Fitting a nanobody to a Paenibacillus DUF4183 protein

The surface this nanobody covers is a patch of strands and neighbouring loops, rich in lysine and arginine, on a DUF4183 domain-containing protein from Paenibacillus. Every structure and binding outcome here is computed, not measured.

The target, possibly one domain of the full protein: MVGGVIHIRARASLDLTSCKPEKKKKRKSTKAEYVSKTCFFYAISDGDKRCYTEADRTKGYGVQSIPDPETVTFTQVFINGVLQPSTLYRINKGEIIIISKDVPDKGVPIIVQSIRIYKRRLGRG

The starting nanobody: QVQLVESGGALVQPGGSLRLSCAASGFPLSEYDGRWYRQAPGKEREWVAGMDEEDLETSYEDSVKGRFTISRDDARNTVYLQMNSLKPEDTAVYYCNVEGFFEYWGQGTQVTVSS

This is the structural model for those sequences.
Amino acid sequence: MVGGVIHIRARASLDLTSCKPEKKKKRKSTKAEYVSKTCFFYAISDGDKRCYTEADRTKGYGVQSIPDPETVTFTQVFINGVLQPSTLYRINKGEIIIISKDVPDKGVPIIVQSIRIYKRRLGRG
Amino acid sequence: QVQLVESGGALVQPGGSLRLSCAASGFPLSEYDGRWYRQAPGKEREWVAGMDEEDLETSYEDSVKGRFTISRDDARNTVYLQMNSLKPEDTAVYYCNVEGFFEYWGQGTQVTVSS
């Protein structure tokens, strides 16, 4: 009499350690015709001030500026993480002016994102 | 304070060598394409050499290929132009240019190749 059950378990596992759920064929790198570059400015509202200059930047986030809007492709402003219509603010070189009816509450983050898109000049400089 | 400052221009004899430096302050050069231009008296400024920030691919104007080398030292935040086998026609003011979110130019450094 032989009594015994050999329990054979097939293991299935998913690799969830990366954000690459499928293997894609890698293409030889070719450079895009256009380049996108981004510049940030971060400030914290004091609850009263409407005009923020580069001196108001939150320290510790690297190089920050508010470029002349005529030198960039477009600018986006986020208040408390919410993208603002351009009618609620004005951007000049080195400053943002809040012109909405109410000012942001004290402690609310203000972010100016400036984007420059330009044609790559490889080979000509 | 954002600055680009070229240095290293000098008077040299034909066949000599020179290394130009372009030191940046106020921003990281690693985020910018690096380029060298030159302008001889009475002529338009012309492109000499370039380095792409993304993959560090270099390129050169035909008359300097094999003689000039562009390079970058990220620890020193500096772009270089090594110029070998210099000729009288290399005489010019050499300008550093970088382009990324902004575009910056240096003030130039004079290179004179004369016997």

Residues are numbered sequentially along each chain, not by an antibody scheme. Every swap is in the binder, and each variant is built on and compared with the running best, initially the starting design.

1. Problem: Binder G100, in CDR3, makes a backbone hydrogen bond to target R116. Is G100T predicted to bind more or less avidly? Solution: Less avidly, so G100 stays. The model cannot place this variant with confidence. Threonine may crowd the backbone contact or resist a conformation that glycine adopts easily.

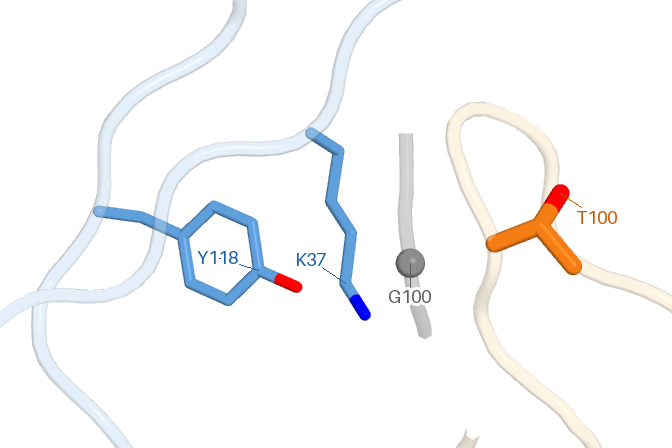
G100T near target K37 and Y118, with the old side chain gray, the new one orange and target residues blue. Each close-up shows one of several predicted models, with close polar atoms joined by dashes; the description keeps to bonds found in a majority of the models.

2. Problem: Next to G100, binder F101 lies against target K37, T38, C39, P67, V72, S114, I115 and R116, while F102 rests on target P67. What is the computed verdict on G100R/F101H/F102L? Solution: Highly detrimental, and the swaps are dropped. No reliable pose emerges. Adding charge and removing both phenyl rings could disrupt CDR3 packing, but no single swap can be blamed.

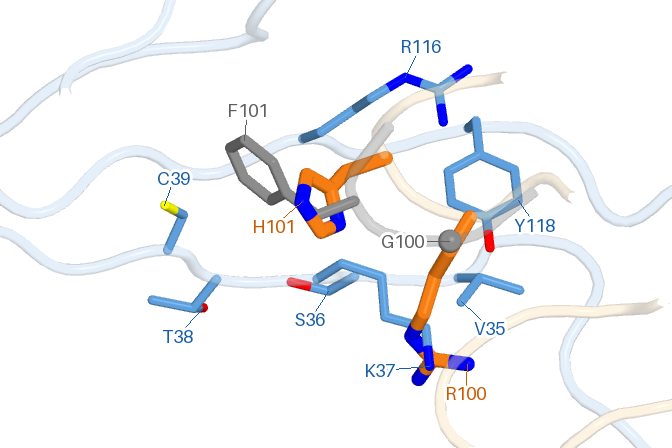
F101H and G100R laid onto the earlier design's pose, near target K37, C39, R116 and Y118.

3. Problem: Binder E31, in CDR1, only grazes target K37. Is predicted binding stronger or weaker with E31S? Solution: Neither; about equal, so E31 stays. Serine 31 makes a backbone hydrogen bond to K37. Such a bond needs no particular side chain, which may explain the indifference.

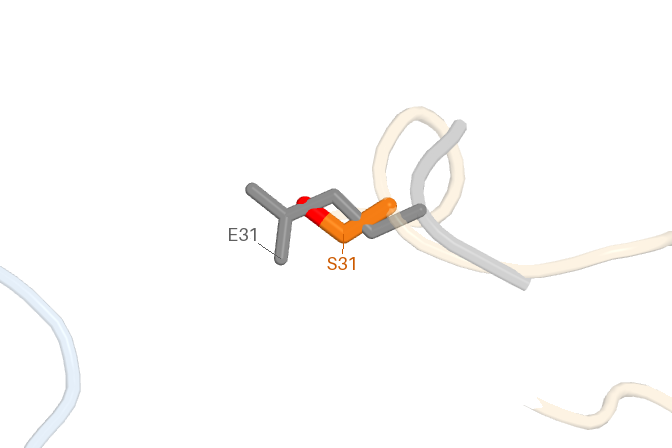
E31S, with no target residue close enough to be drawn.

4. Problem: Binder F101 spans the target strands around C39 and I115 and reaches P67 and V72. Is modelled binding tighter, looser or the same with F101R alone? Solution: Far looser, and the swap is discarded. The binder's placement becomes uncertain. Arginine probably fares badly because it brings positive charge into a partly nonpolar site flanked by target K37 and R116.

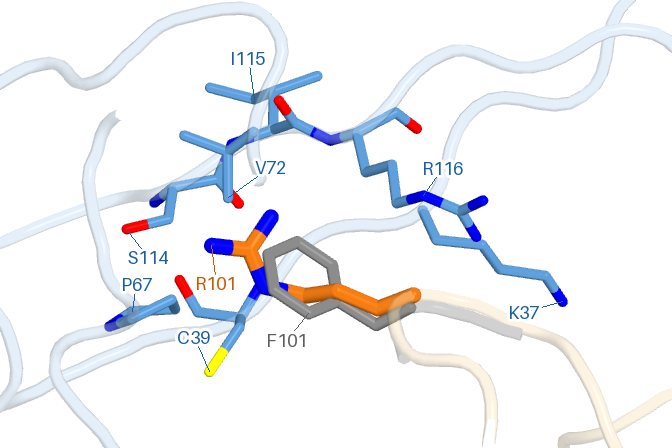
F101R laid onto the earlier design's pose, among target K37, C39, I115 and R116.

5. Problem: Starting from that same phenylalanine and its contacts, is F101M expected to bind more or less avidly? Solution: More avidly, and it becomes the running best. Methionine keeps target K37, T38, C39, S114, I115 and R116 but lets go of P67 and V72. Its flexible, nonpolar chain may fit the strands more comfortably than a rigid ring, despite covering less.

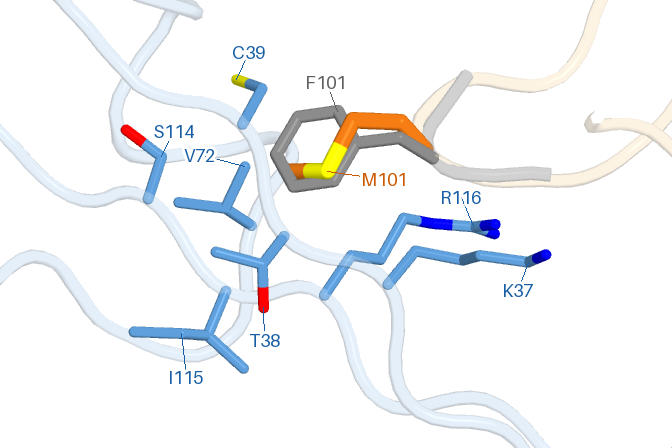
F101M among target K37, T38, C39, S114, I115 and R116.

6. Problem: Binder E99, in CDR3, forms salt bridges with target R116 and R121 and packs against R116 and Y118. What is the predicted verdict on E99D? Solution: Severely detrimental, so E99 stays. The model finds no convincing complex. Aspartate keeps the charge but is one carbon shorter, likely too short to reach both arginines.

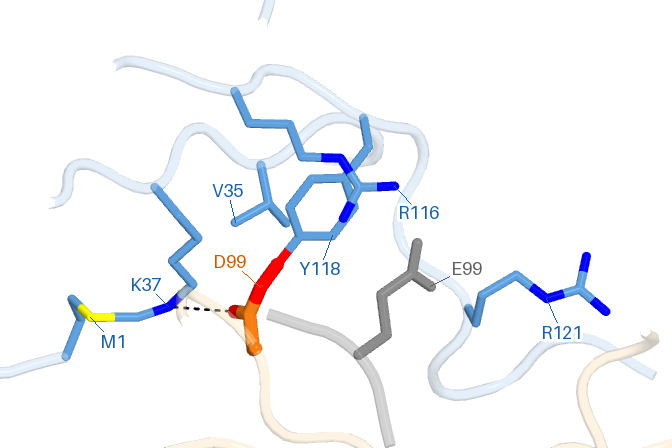
E99D near target R116, Y118 and R121.

7. Problem: Binder E53, in CDR2, has a salt bridge to target K37. Should E53S give stronger or weaker computed binding? Solution: About equal, and the running best is unchanged. Serine hardly reaches K37, so the bridge seems to contribute little, as is common for charge pairs exposed to water.

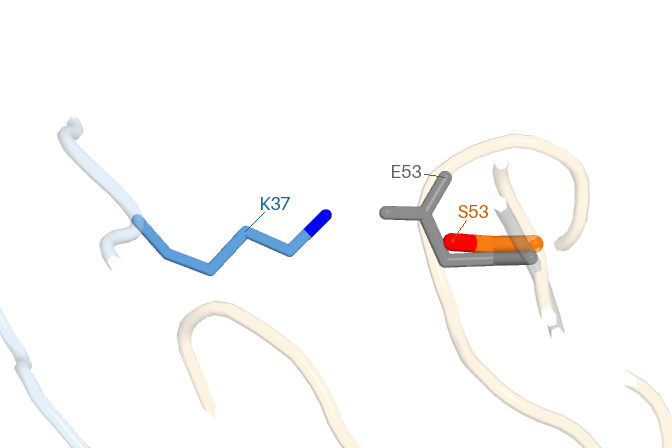
E53S beside target K37.

8. Problem: Binder S59, in CDR2, just brushes target G123. Is S59H predicted to bind tighter, looser or the same? Solution: About the same, so it is not kept. Histidine settles against G123, but binder D52 loses its salt bridge to target R120. The gain and loss may cancel.

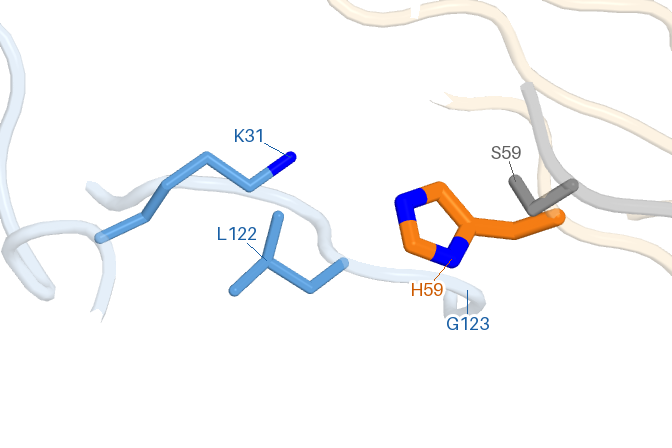
S59H near target K31, L122 and G123.

9. Problem: Binder D33, in CDR1, makes only glancing contact with target Y118. Does D33E bind more or less avidly in the model? Solution: About equally avidly, and D33 remains. The longer glutamate hydrogen-bonds to the backbone of target R121 and L122 and leans on L122. Binder E99 adds a backbone hydrogen bond to target Y118, while binder W47 loses its packing against target R124, perhaps offsetting the gains.

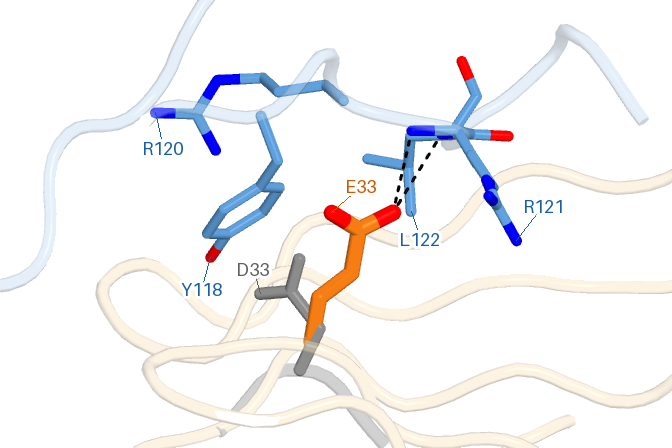
D33E near target Y118, R120, R121 and L122.

10. Problem: Binder E53 pairs with target K37, L56 has no lasting target contact, and M101 lies on the target strands. What verdict is predicted for E53D/L56G/M101F? Solution: Detrimental, and none is kept. Aspartate retains the K37 bridge, glycine makes no steady contact, and phenylalanine regains target P67 and V72. The result fits the earlier preference for methionine, though the other swaps may contribute.

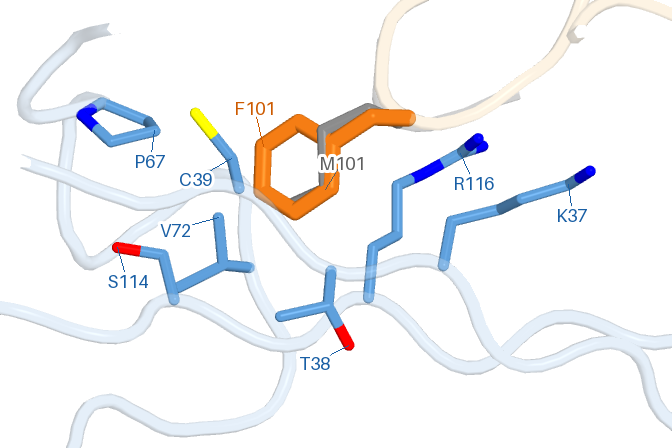
M101F among target K37, C39, P67, V72 and R116.

11. Problem: Binder L56 makes no steady contact, E99 bridges target R116 and R121, and F102 sits on target P67. Is expected binding stronger or weaker with L56G/E99D/F102K? Solution: Much weaker, and the variant is set aside with its pose unresolved. E99D alone already causes a large drop, so this says little about the other swaps.

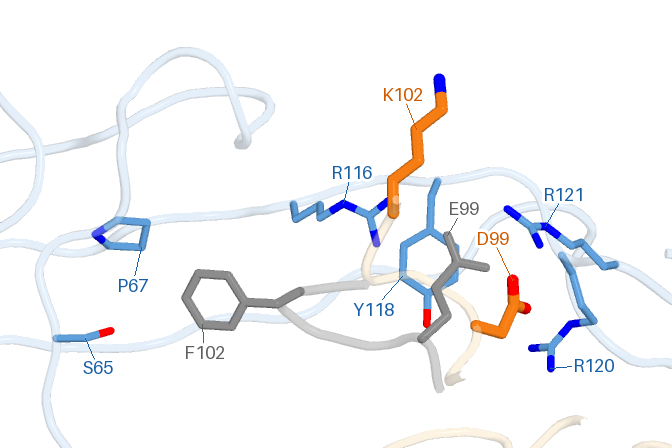
E99D and F102K laid onto the earlier design's pose, near target P67, R116, Y118 and R121.

12. Problem: Binder R35, in CDR1, packs against target R121, putting like charges close together. Is R35F computed to bind tighter, looser or the same? Solution: Tighter, making it the new running best. Phenylalanine keeps the packing, binder N97 gains a hydrogen bond to R121, and binder E99 now packs against it too. The ring likely removes repulsion while offering the arginine a flat face to lie on.

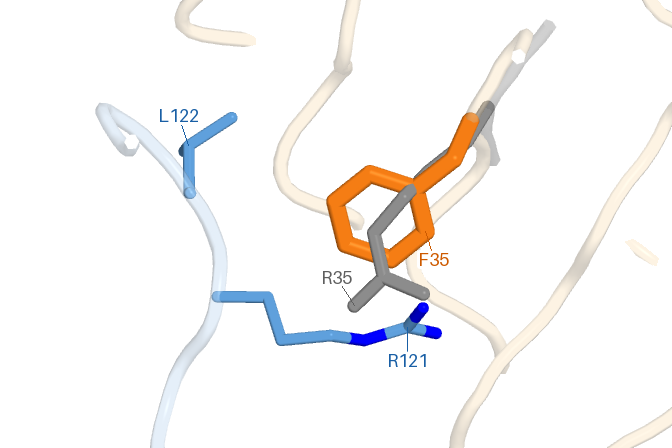
R35F beside target R121 and L122.

13. Problem: Binder F35 now rests against target R121. Is F35D predicted to bind more or less avidly? Solution: Less avidly, so F35 stays. Aspartate forms a salt bridge with R121, and binder E54 gains one with target R120, but binder E99 no longer packs against R121. Close packing here appears to be worth more than an opposite charge.

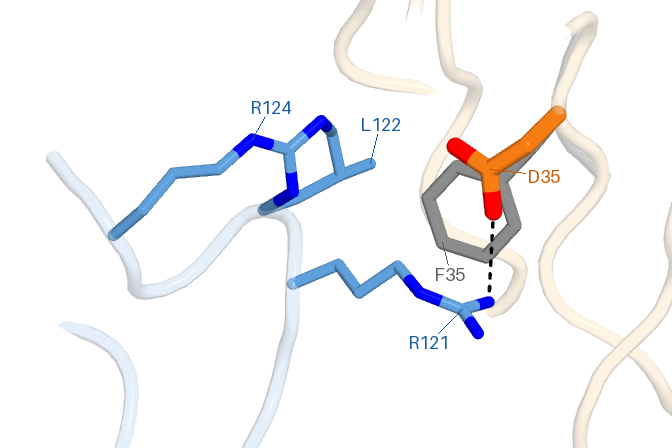
F35D near target R121, L122 and R124.

14. Problem: Binder E31 skims target K37, N97 hydrogen-bonds to target R121, and M101 contacts target K37, T38, C39 and S114. What is the modelled verdict on E31Y/N97W/M101Y? Solution: Strongly detrimental, and all are dropped. No trustworthy pose is found. The large aromatic rings may overfill the interface, though their effects cannot be separated.

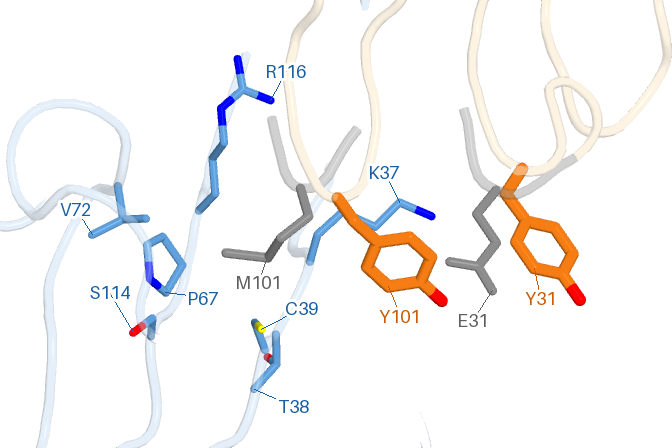
M101Y and E31Y, with target K37, T38, C39, S114 and R116.

15. Problem: Binder G100 still holds target R116 through a backbone hydrogen bond. Is predicted binding stronger or weaker with G100V? Solution: Far weaker, so glycine stays. The model cannot settle on a binding arrangement. Valine, like threonine, branches right next to the backbone, suggesting that this position lacks the room or flexibility for such residues.

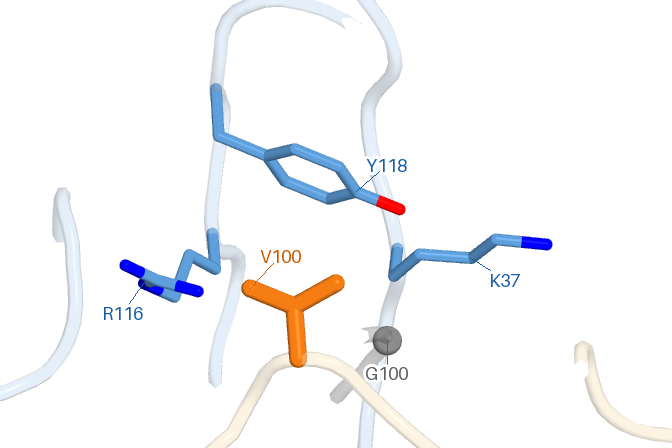
G100V near target K37, R116 and Y118.

16. Problem: Binder M101 lies along target K37, T38, C39 and S114. Is M101L expected to bind tighter, looser or the same? Solution: Much looser, and M101 is retained. Leucine touches K37 and C39 but loses T38 and S114. Being nonpolar is apparently not enough: its shorter, branched shape seems unable to follow the surface as methionine or phenylalanine can.

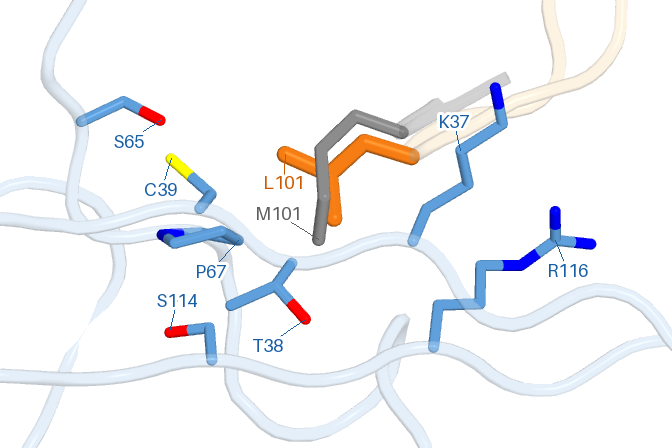
M101L near target K37, T38, C39 and S114.

17. Problem: With F35 in place, binder E99 packs against target R116, Y118 and R121 and bridges both arginines. In this setting, is E99D computed to bind more or less avidly? Solution: Far less avidly, so E99 stays. The pose is again uncertain. Glutamate's reach seems to matter whether position 35 holds arginine or phenylalanine.

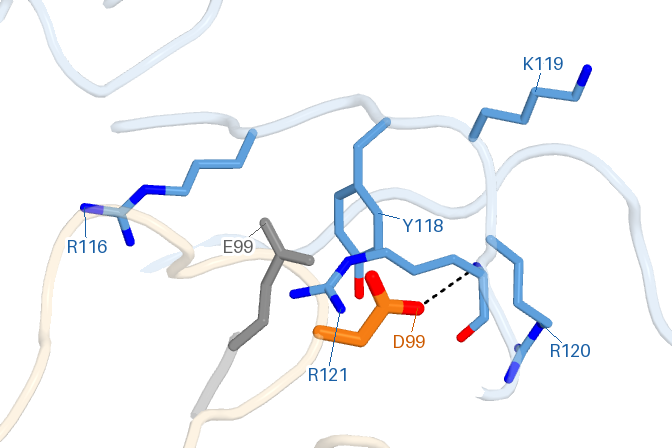
E99D near target R116, Y118, R120 and R121.

18. Problem: Binder P28 has no persistent target contact. Binder D52 bridges target K31 and R120 and packs against K31 and L122, while binder S59 grazes target L122 and G123. What is the predicted verdict on P28T/D52K/S59D? Solution: Beneficial, and this becomes the running best. Binder K52 bridges target E33 and packs against R120 and L122, despite sharing R120's charge. Binder D59 meets target G123, while T28 makes no steady contact. Binder D33 and E54 gain bridges to R120, though E54 also nears the like-charged target E33, and binder D55 and E57 lose theirs to target K31. The rearranged charge network may explain the gain, but no swap can be credited alone.

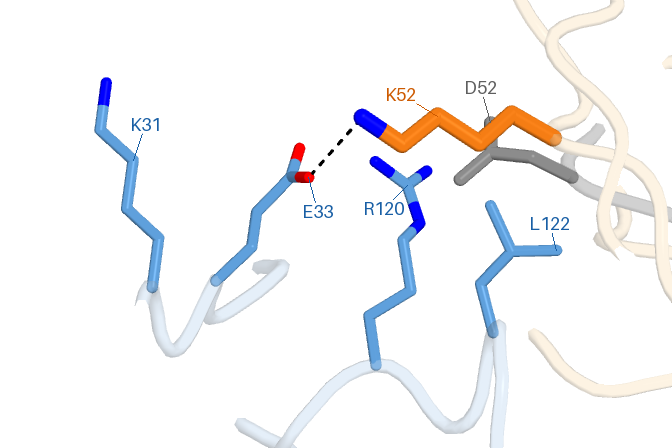
D52K among target K31, E33, R120 and L122.

The best design overall carries P28T/R35F/D52K/S59D/F101M. It has a confidently modelled interface and is predicted to bind far better than the start.

Its sequence: QVQLVESGGALVQPGGSLRLSCAASGFTLSEYDGFWYRQAPGKEREWVAGMKEEDLETDYEDSVKGRFTISRDDARNTVYLQMNSLKPEDTAVYYCNVEGMFEYWGQGTQVTVSS

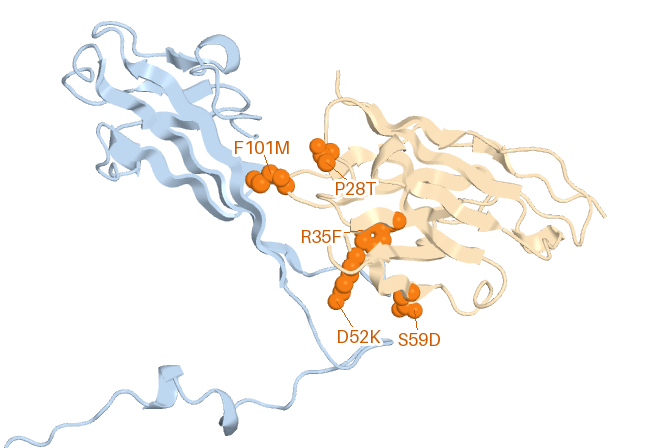
The whole final complex, with the target pale blue, the binder pale orange and side chains that differ from the start as orange spheres.

So what does this target want? The predictions favor an interface built on CDR3: a glutamate at 99 long enough to reach target R116 and R121, a glycine at 100 with its backbone bonded to R116, and a flexible, nonpolar methionine at 101 against target K37, T38, C39 and S114. At binder position 35 they favor phenylalanine over arginine or aspartate, packing against target R121, which binder Y37, N97 and E103 also engage. Binder K52 and D59 are favored as a set with T28, while the single swaps tried at 31, 33, 53 and 59 make little difference.

The predictions argue against shortening E99, putting threonine or valine at 100, and placing arginine or leucine at 101. Although this surface is positively charged, an extra salt bridge does not guarantee better predicted binding; side-chain length and shape seem to count at least as much.